The target is a type-4 uracil-DNA glycosylase from Burkholderiales.

Target sequence: MPLDEAALETLGLGTLWVRRGASIDQRPTQDEARQSDPLGALPAAAIERAPEPVPVPVPSEPSPIDEPAWDDLAYEPPAIPVRRAEAAASSEGRDVGDVAALDWDALEARVSACERCRLCEKRTNTVFGVGDRAGDWMLIGEGPGENEDKQGEPFVGQAGKLLDSMLRALSLARGENVYIANVVKCRPPGNRNPEPDEVARCEPYLQRQVALVKPKLIVALGRVAAQSLLKTDASISSLRGRVHRYEDVPVIVTYHPAYLLRSLPDKAKAWVDLCLAFDTYRQALAEEQAPQ

Starting minibinder: QKYFFNPKFLKDIIKELEKELKEAMKKGASQKKIRKLQMYIFFLLIILVALEAAGIDEPVEYELDLDEEDPDDKEFMKELEEGNKELLKQ

Here is the predicted structure of the unmutated complex.
């Protein structure tokens, strides 16, 4: 027996629209009419700022979600492959007095013990990063949520499941040509955004990770990651659709997977961003084969 | 166009599309073809994640806005129709 359409729309499973050259949010659909209701018309700023009040049993509000909902729906990500960076590791210096010179093991130990900002005071674990340390793709998020803090791995909730689905559509997987890290390595109390001074104190670790991975491109996931990497206060909407640079590495900006879980129209926008990322990657590969 | 999906059918068709994508990339197919295959996989995976999170195993009807004049969309529609015949036999 088919399921009720109203129940499907509550789960965000409404009609999908795919047209040549169009985004899903340009089509007037029943999804748009249904989004106008239960809590009244909320302005976009209120949605962005709203903490998660949940008056219904299965709420589906468009808000960033990296919080308690993950505990009940924990996701076990695929196993992480063996590291492949032997040549790079053997060529790294022995200077452990400067973050920029640390090898992988020394860097990971430094991050695990880090107390350089106040985020260390309330964390359970640091979240260093996971994946292919020689991968061509590097995905950079904001910081750990509750599940990540408990487990010491990035993207281990429902947002991580969606992220793995996004990678799979590109014939990628975490740990298979992909390295995943966050801008800050410690969970902010109450899952607040990290403060600029906290980001600044943590940045040397991410910068060293980029230098060690040597990716062909970076995908910045969400506003905090994009603004931190690009040193800007520009919005996601103004940063999307362009190829930026970080340390001479191309950067593609898209929405954070936690936000995408509750926004069907923005899933189509994320697809457009992934297409740009894939094209940027193909161009980087073609340039690598050009004679110099 | 309307099609029925459950998690088992989704997993099967996604695997077939991934095989088709891998062959298309190996043979140097057009960027349009590669993007279409990736797009089909992306949206089918979204449906799969949602059905599994809700614990839904029954066939669910979805309307897809596919271009009946696009040869790639026509081929995809044919795959969906053939899979739906098998899915709905039960």
């Amino acid at each position: 027996m088919p399921l009720d359409e109203a129940a499907l729309e509550t789960l965000g499973l409404g009609t999908l629209w795919v047209r040549r050259g169009a985004s899903i949010d340009q089509r007037p659909t029943q999804d748009e009419a249904r989004q106008s209701d239960p809590l009244g018309a909320l302005p976009a700023a209120a949605i962005e700022r709203a903490p998660e009040p949940v008056p219904v049993p299965v709420p589906s509000e468009p808000s960033p979600i990296d919080e308690p909902a993950w505990d009940d729906l924990a996701y076990e990500p695929p196993a992480i492959p063996v590291r492949r960076a032997e040549a790079a590791a053997s060529s790294e210096g022995r200077d452990v007095g400067d973050v920029a010179a640390l090898d992988w093991d020394a860097l990971e130990a430094r991050v695990s013990a880090c107390e350089r900002c106040r985020l260390c005071e309330k964390r359970t674990n640091t979240v260093f990063g996971v994946g292919d340390r020689a991968g061509d793709w590097m995905l950079i998020g904001e910081g750990p949520g509750e599940n990540e803090d408990k487990q010491g791995e990035p993207f281990v909730g429902q947002a991580g499941k969606l992220l793995d689905s996004m990678l799979r559509a590109l014939s990628l997987a975490r740990g298979e040509n992909v390295y995943i890290a966050n801008v800050v390595k410690c969970r902010p109390p109450g899952n607040r955004n990290p403060e600029p001074d906290e980001v600044a104190r943590c940045e040397p670790y991410l910068q060293r990770q980029v230098a060690l991975v040597k990716p062909k491109l970076i995908v910045a996931l969400g506003r905090v990651a994009a603004q931190s990497l690009l040193k800007t206060d520009a919005s996601i909407s103004s940063l999307r659709g362009r190829v930026h640079r970080y340390e001479d590495v191309p950067v593609i900006v898209t929405y954070h997977p936690a936000y995408l879980l509750r926004s069907l129209p923005d899933k189509a926008k994320a697809w457009v961003d992934l297409c740009l990322a894939f094209d940027t990657y193909r161009q980087a590969l073609a340039e690598e084969q050009a004679p110099q | 166009q309307k099609y029925f999906f459950n998690p088992k059918f989704l997993k099967d068709i996604i695997k077939e599309l991934e095989k088709e994508l891998k062959e298309a990339m190996k043979k140097g197919a057009s960027q349009k073809k590669i993007r279409k295959l990736q797009m089909y996989i992306f949206f089918l995976l979204i449906i799969l994640v949602a059905l599994e999170a809700a614990g839904i195993d029954e066939p669910v009807e979805y309307e897809l806005d596919l271009d009946e004049e696009d040869p790639d969309d026509k081929e995809f529609m044919k795959e969906l129709e053939e899979g739906n015949k098998e899915l709905l036999k039960q």

All structures and outcomes here were predicted by computer, and no binding was measured.

The first variant, M39L+E52D, reduced predicted binding. In the binder's second helix, leucine still lay against the target's W271, as methionine had. But E52 had formed a salt bridge with the target's K161, and the shorter aspartate found no stable partner as the binder shifted. Lost reach may explain the drop, though neither swap was tried alone. The starting sequence remained the working design.

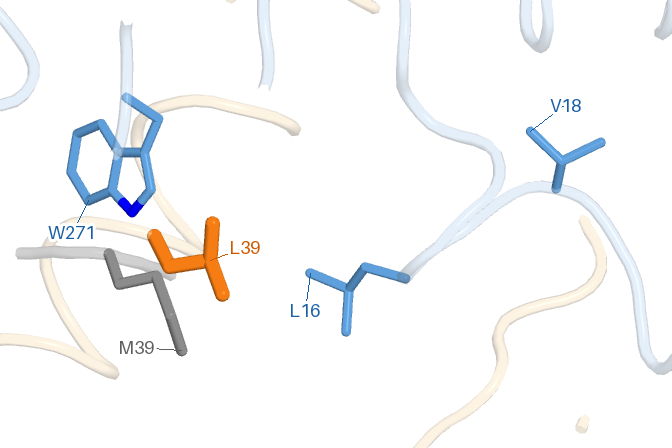
M39L near the target's L16, V18 and W271, with the old side chain gray, the new one orange and target residues blue. Each close-up shows one of several predicted models, with close polar atoms joined by dashes; the discussion ignores those that don't recur across predictions.

With I14W+Q38V+I41L+D65M, predicted binding fell sharply. Q38 and I41, on the second helix, had rested against the target's W271 and A169, while I14, on the first, only grazed its R168. In a binder loop, D65 had paired with the target's R19, which uncharged methionine cannot do. The variant had no reliable placement, so its new contacts were unknown, and it was dropped.

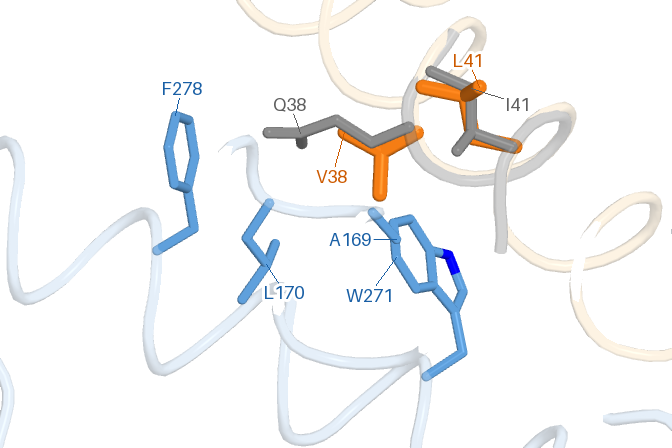
Q38V and I41L overlaid on the earlier pose, with the target's A169, L170, W271 and F278.

E18M+F42V also brought a large reduction in predicted binding. The binder's F42 had nestled among the target's M166, A169, W271 and L274, a hydrophobic patch that valine is probably too small to cover. On the first helix, E18M removed the charge that had paired with the target's R168. No dependable complex emerged, and neither swap was kept.

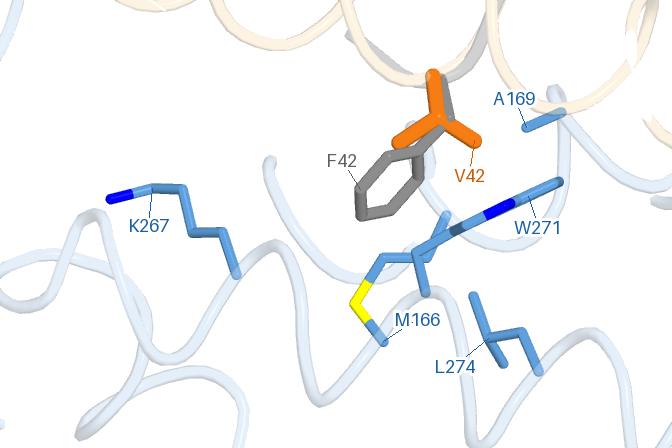
F42V in the earlier pose, among the target's M166, A169, K267, W271 and L274.

Predicted binding was greatly reduced by E18D+L21Q+R35Y+L45V. On the second helix, R35 had lain against the target's C275 and formed a salt bridge with its D279, and L45 had touched its S165 and R168. Tyrosine gave up the charge and valine some reach. The other swaps shortened E18 and made the peripheral L21 polar. With the binder's position uncertain, no single cause stood out, and the working design stayed.

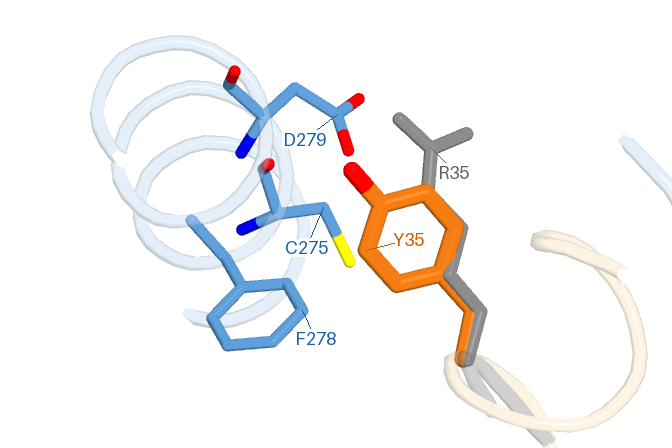
R35Y overlaid on the earlier pose, beside the target's C275, F278 and D279.

I14Q+I34M+F42E+D65S cut predicted binding steeply and was set aside. The binder's I14 and I34 had contributed little direct contact. More plausible causes were F42E, which offered a charge to a hydrophobic patch, and D65S, which removed the partner of the target's R19. There was no trustworthy pose to confirm either.

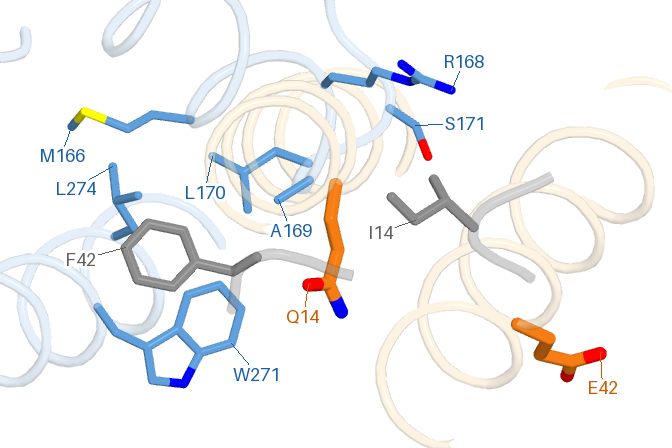
F42E and I14Q in the earlier pose, with target residues including M166, R168, W271 and L274.

For R35K+F42K+L45Y+P59I, predicted binding was again much reduced, and no credible pose was found. Lysine preserved the positive charge at binder position 35, but at 42 it replaced an aromatic ring with a group that is costly to bury. Tyrosine added bulk where L45 had met the target's S165, while P59, in a loop, had had no lasting contact. None of the swaps was retained.

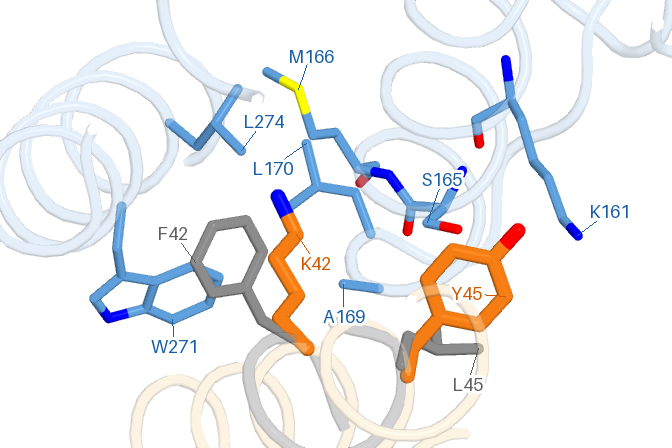
F42K and L45Y overlaid on the earlier pose, near the target's K161, S165, M166 and W271.

E18N+R35F+A50M+E63A produced a heavy loss of predicted binding and was discarded. It removed the binder's charges facing the target's R168 and D279, enlarged A50, which had sat against the target's L13, and trimmed E63, a strand residue that brushed its L16. Lost charge pairing or crowding could have contributed, but the complex was too uncertain to tell.

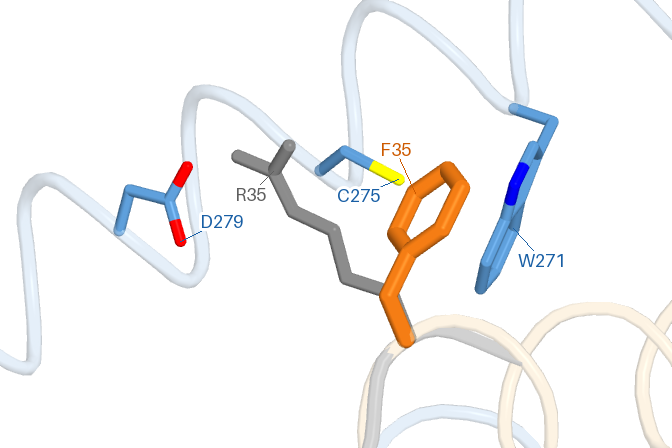
R35F in the earlier pose, beside the target's W271, C275 and D279.

After L21Y+F42L+A50D+I56G, predicted binding was far lower, with no reliable pose. Leucine kept binder position 42 hydrophobic but lacked the ring's broad face. A50D introduced a charge where alanine had met the target's L13, I56G removed a loop side chain that had touched its L3, and L21Y added bulk at the edge. These companions made it impossible to judge leucine alone. The working design stood.

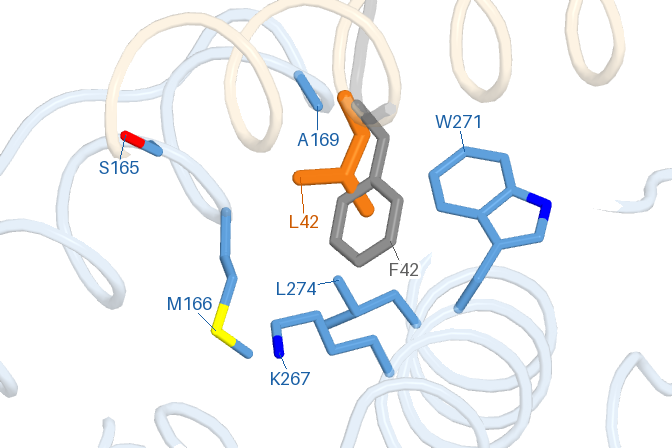
F42L overlaid on the earlier pose, among target residues including M166, A169, W271 and L274.

The conservative pair I14V+E18Q reduced predicted binding too. Both first-helix residues had faced the target's R168, I14 loosely and E18 through a salt bridge. Valine is smaller and glutamine is neutral, so the hold on that arginine may have loosened in this design. The variant could not be placed with confidence and was not kept.

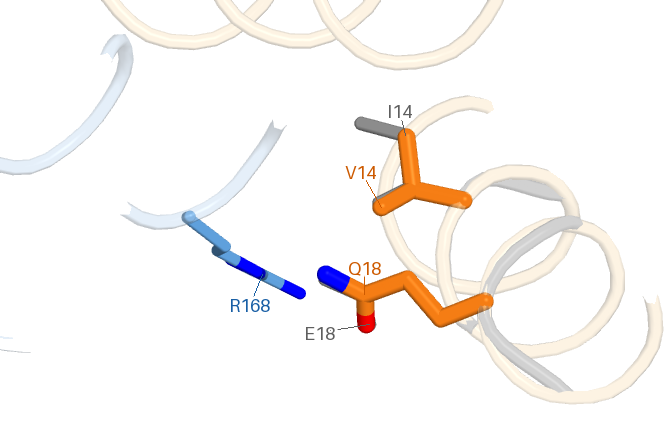
E18Q and I14V in the earlier pose, next to the target's R168.

M39I+F42N reduced predicted binding severely. Both original binder residues had touched the target's W271. Isoleucine is less flexible than methionine, and small, polar asparagine seems a poor match for the surface F42 had covered. This was inference, since no convincing complex formed, and the starting sequence stayed in place.

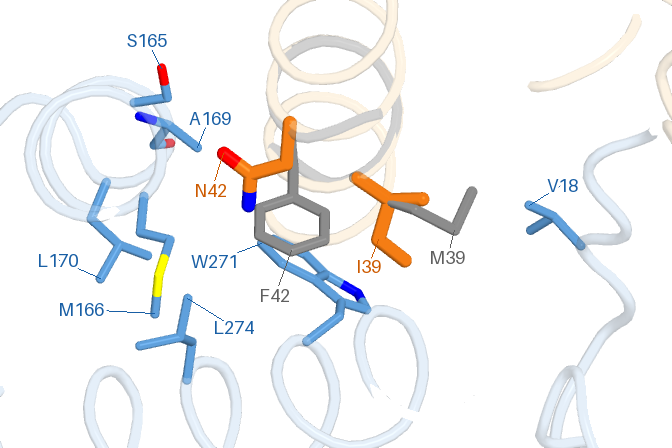
F42N and M39I overlaid on the earlier pose, with target residues including V18, M166, W271 and L274.

Q1M+V60P improved predicted binding and became the working design. The binder's first residue made no stable contact before or after, and in the loop, proline lost the contact V60 had made with the target's L3. These contacts did not explain the gain, though proline may have stiffened the loop. The binder took a different pose, in which Y62 lay against the target's L264 and D65 paired with its K267.

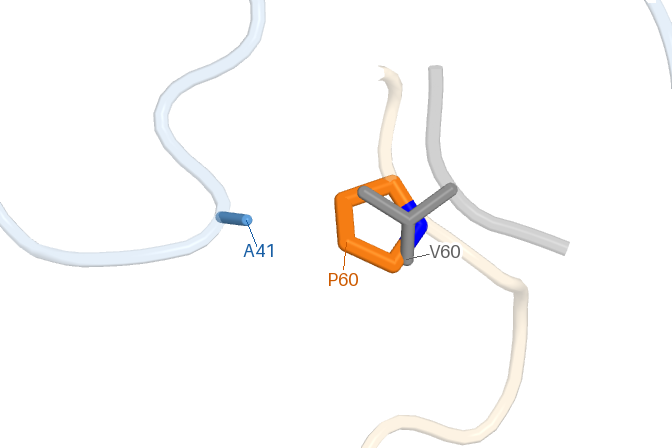
V60P near the target's A41, with the old binder superposed on the new pose.

Adding K2R+F4L+D12E+E79M reduced predicted binding. These positions, in the binder's first strand and its first and third helices, had no persistent target contact before or after. The pose changed, but the contacts offered no reason for the loss, and the working design kept only Q1M+V60P.

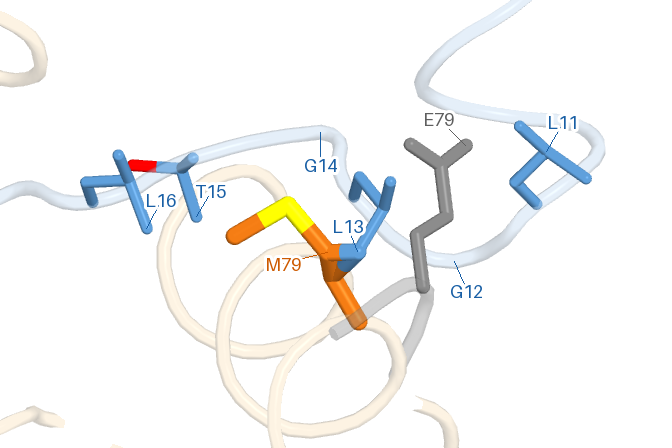
E79M near the target's L11 through L16, with the old binder superposed on the new pose.

With M25R+D65E, predicted binding improved. On the first helix, M25 had only skimmed the target's S171, whereas arginine hydrogen-bonded to it. Glutamate at 65 kept the salt bridge with the target's K267 and, being one carbon longer, also reached its A268. As the pose shifted, the binder's I47 came to rest against that same lysine. Either swap may have helped, and both joined the working design.

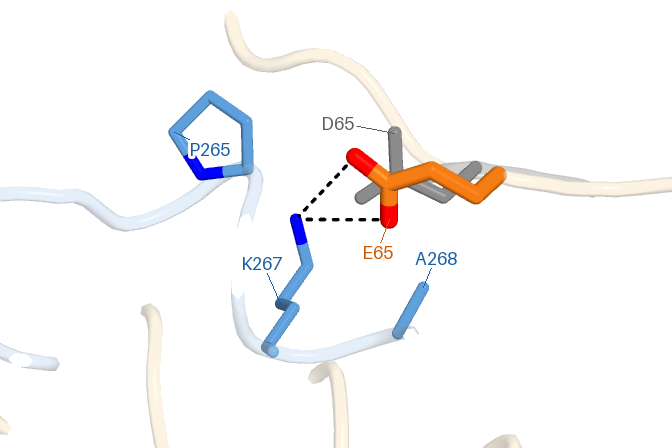
D65E beside the target's P265, K267 and A268, with the old binder superposed on the new pose.

E18Y+Q31D+Y62V+E68P improved predicted binding over that design. On the second helix, Q31 had made only slight contact with the target's R282, and aspartate turned this into a salt bridge, a plausible source of the gain. Valine at 62 still touched the target's L264, and loop position 68 stayed out of contact. Tyrosine at 18 gave up the salt bridge with the target's R168 and merely grazed it, so that pairing was dispensable here, in what was again a different pose. All four swaps were kept.

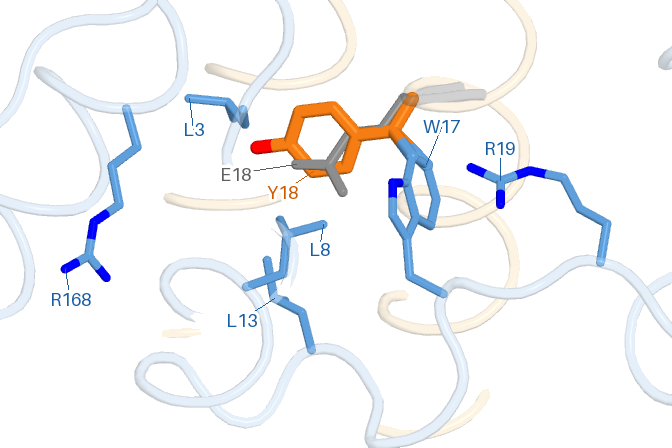
E18Y with the target's L3, L8, L13, W17, R19 and R168, with the old binder superposed on the new pose.

That variant was the best overall, carrying Q1M+E18Y+M25R+Q31D+V60P+Y62V+D65E+E68P. Its modelled interface was confident, and its predicted binding was greatly improved over the start.

Final sequence: MKYFFNPKFLKDIIKELYKELKEARKKGASDKKIRKLQMYIFFLLIILVALEAAGIDEPPEVELELDPEDPDDKEFMKELEEGNKELLKQ

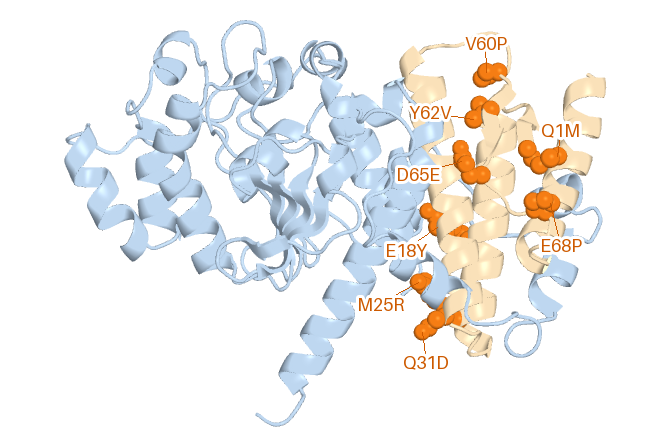
The final complex, with the target pale blue, the binder pale orange and side chains that differ from the start as orange spheres.

For this target, the predictions favor a mostly hydrophobic helix face centered on binder F42, whose ring covers the target's M166, A169, A270, W271 and L274. Beside it, binder Q38 and M39 meet the target's W271, and I41 and L45 meet its A169 and S165. Nonpolar side chains at binder positions 43, 46, 47, 49, 50 and 62 extend the contact over the target's L162, L264, K267 and A268.

Around that core, they favor matched polar partners: binder R35 for the target's D279, an acid at 31 for its R282, a long acid at 65 for its K267, and a hydrogen-bond donor at 25 for its S171. The contacts that bound the starting design to the target's N-terminal stretch were absent from the final interface. The predictions argue against small, polar or charged replacements for binder F42 and against giving up R35, although every such swap was tried alongside others.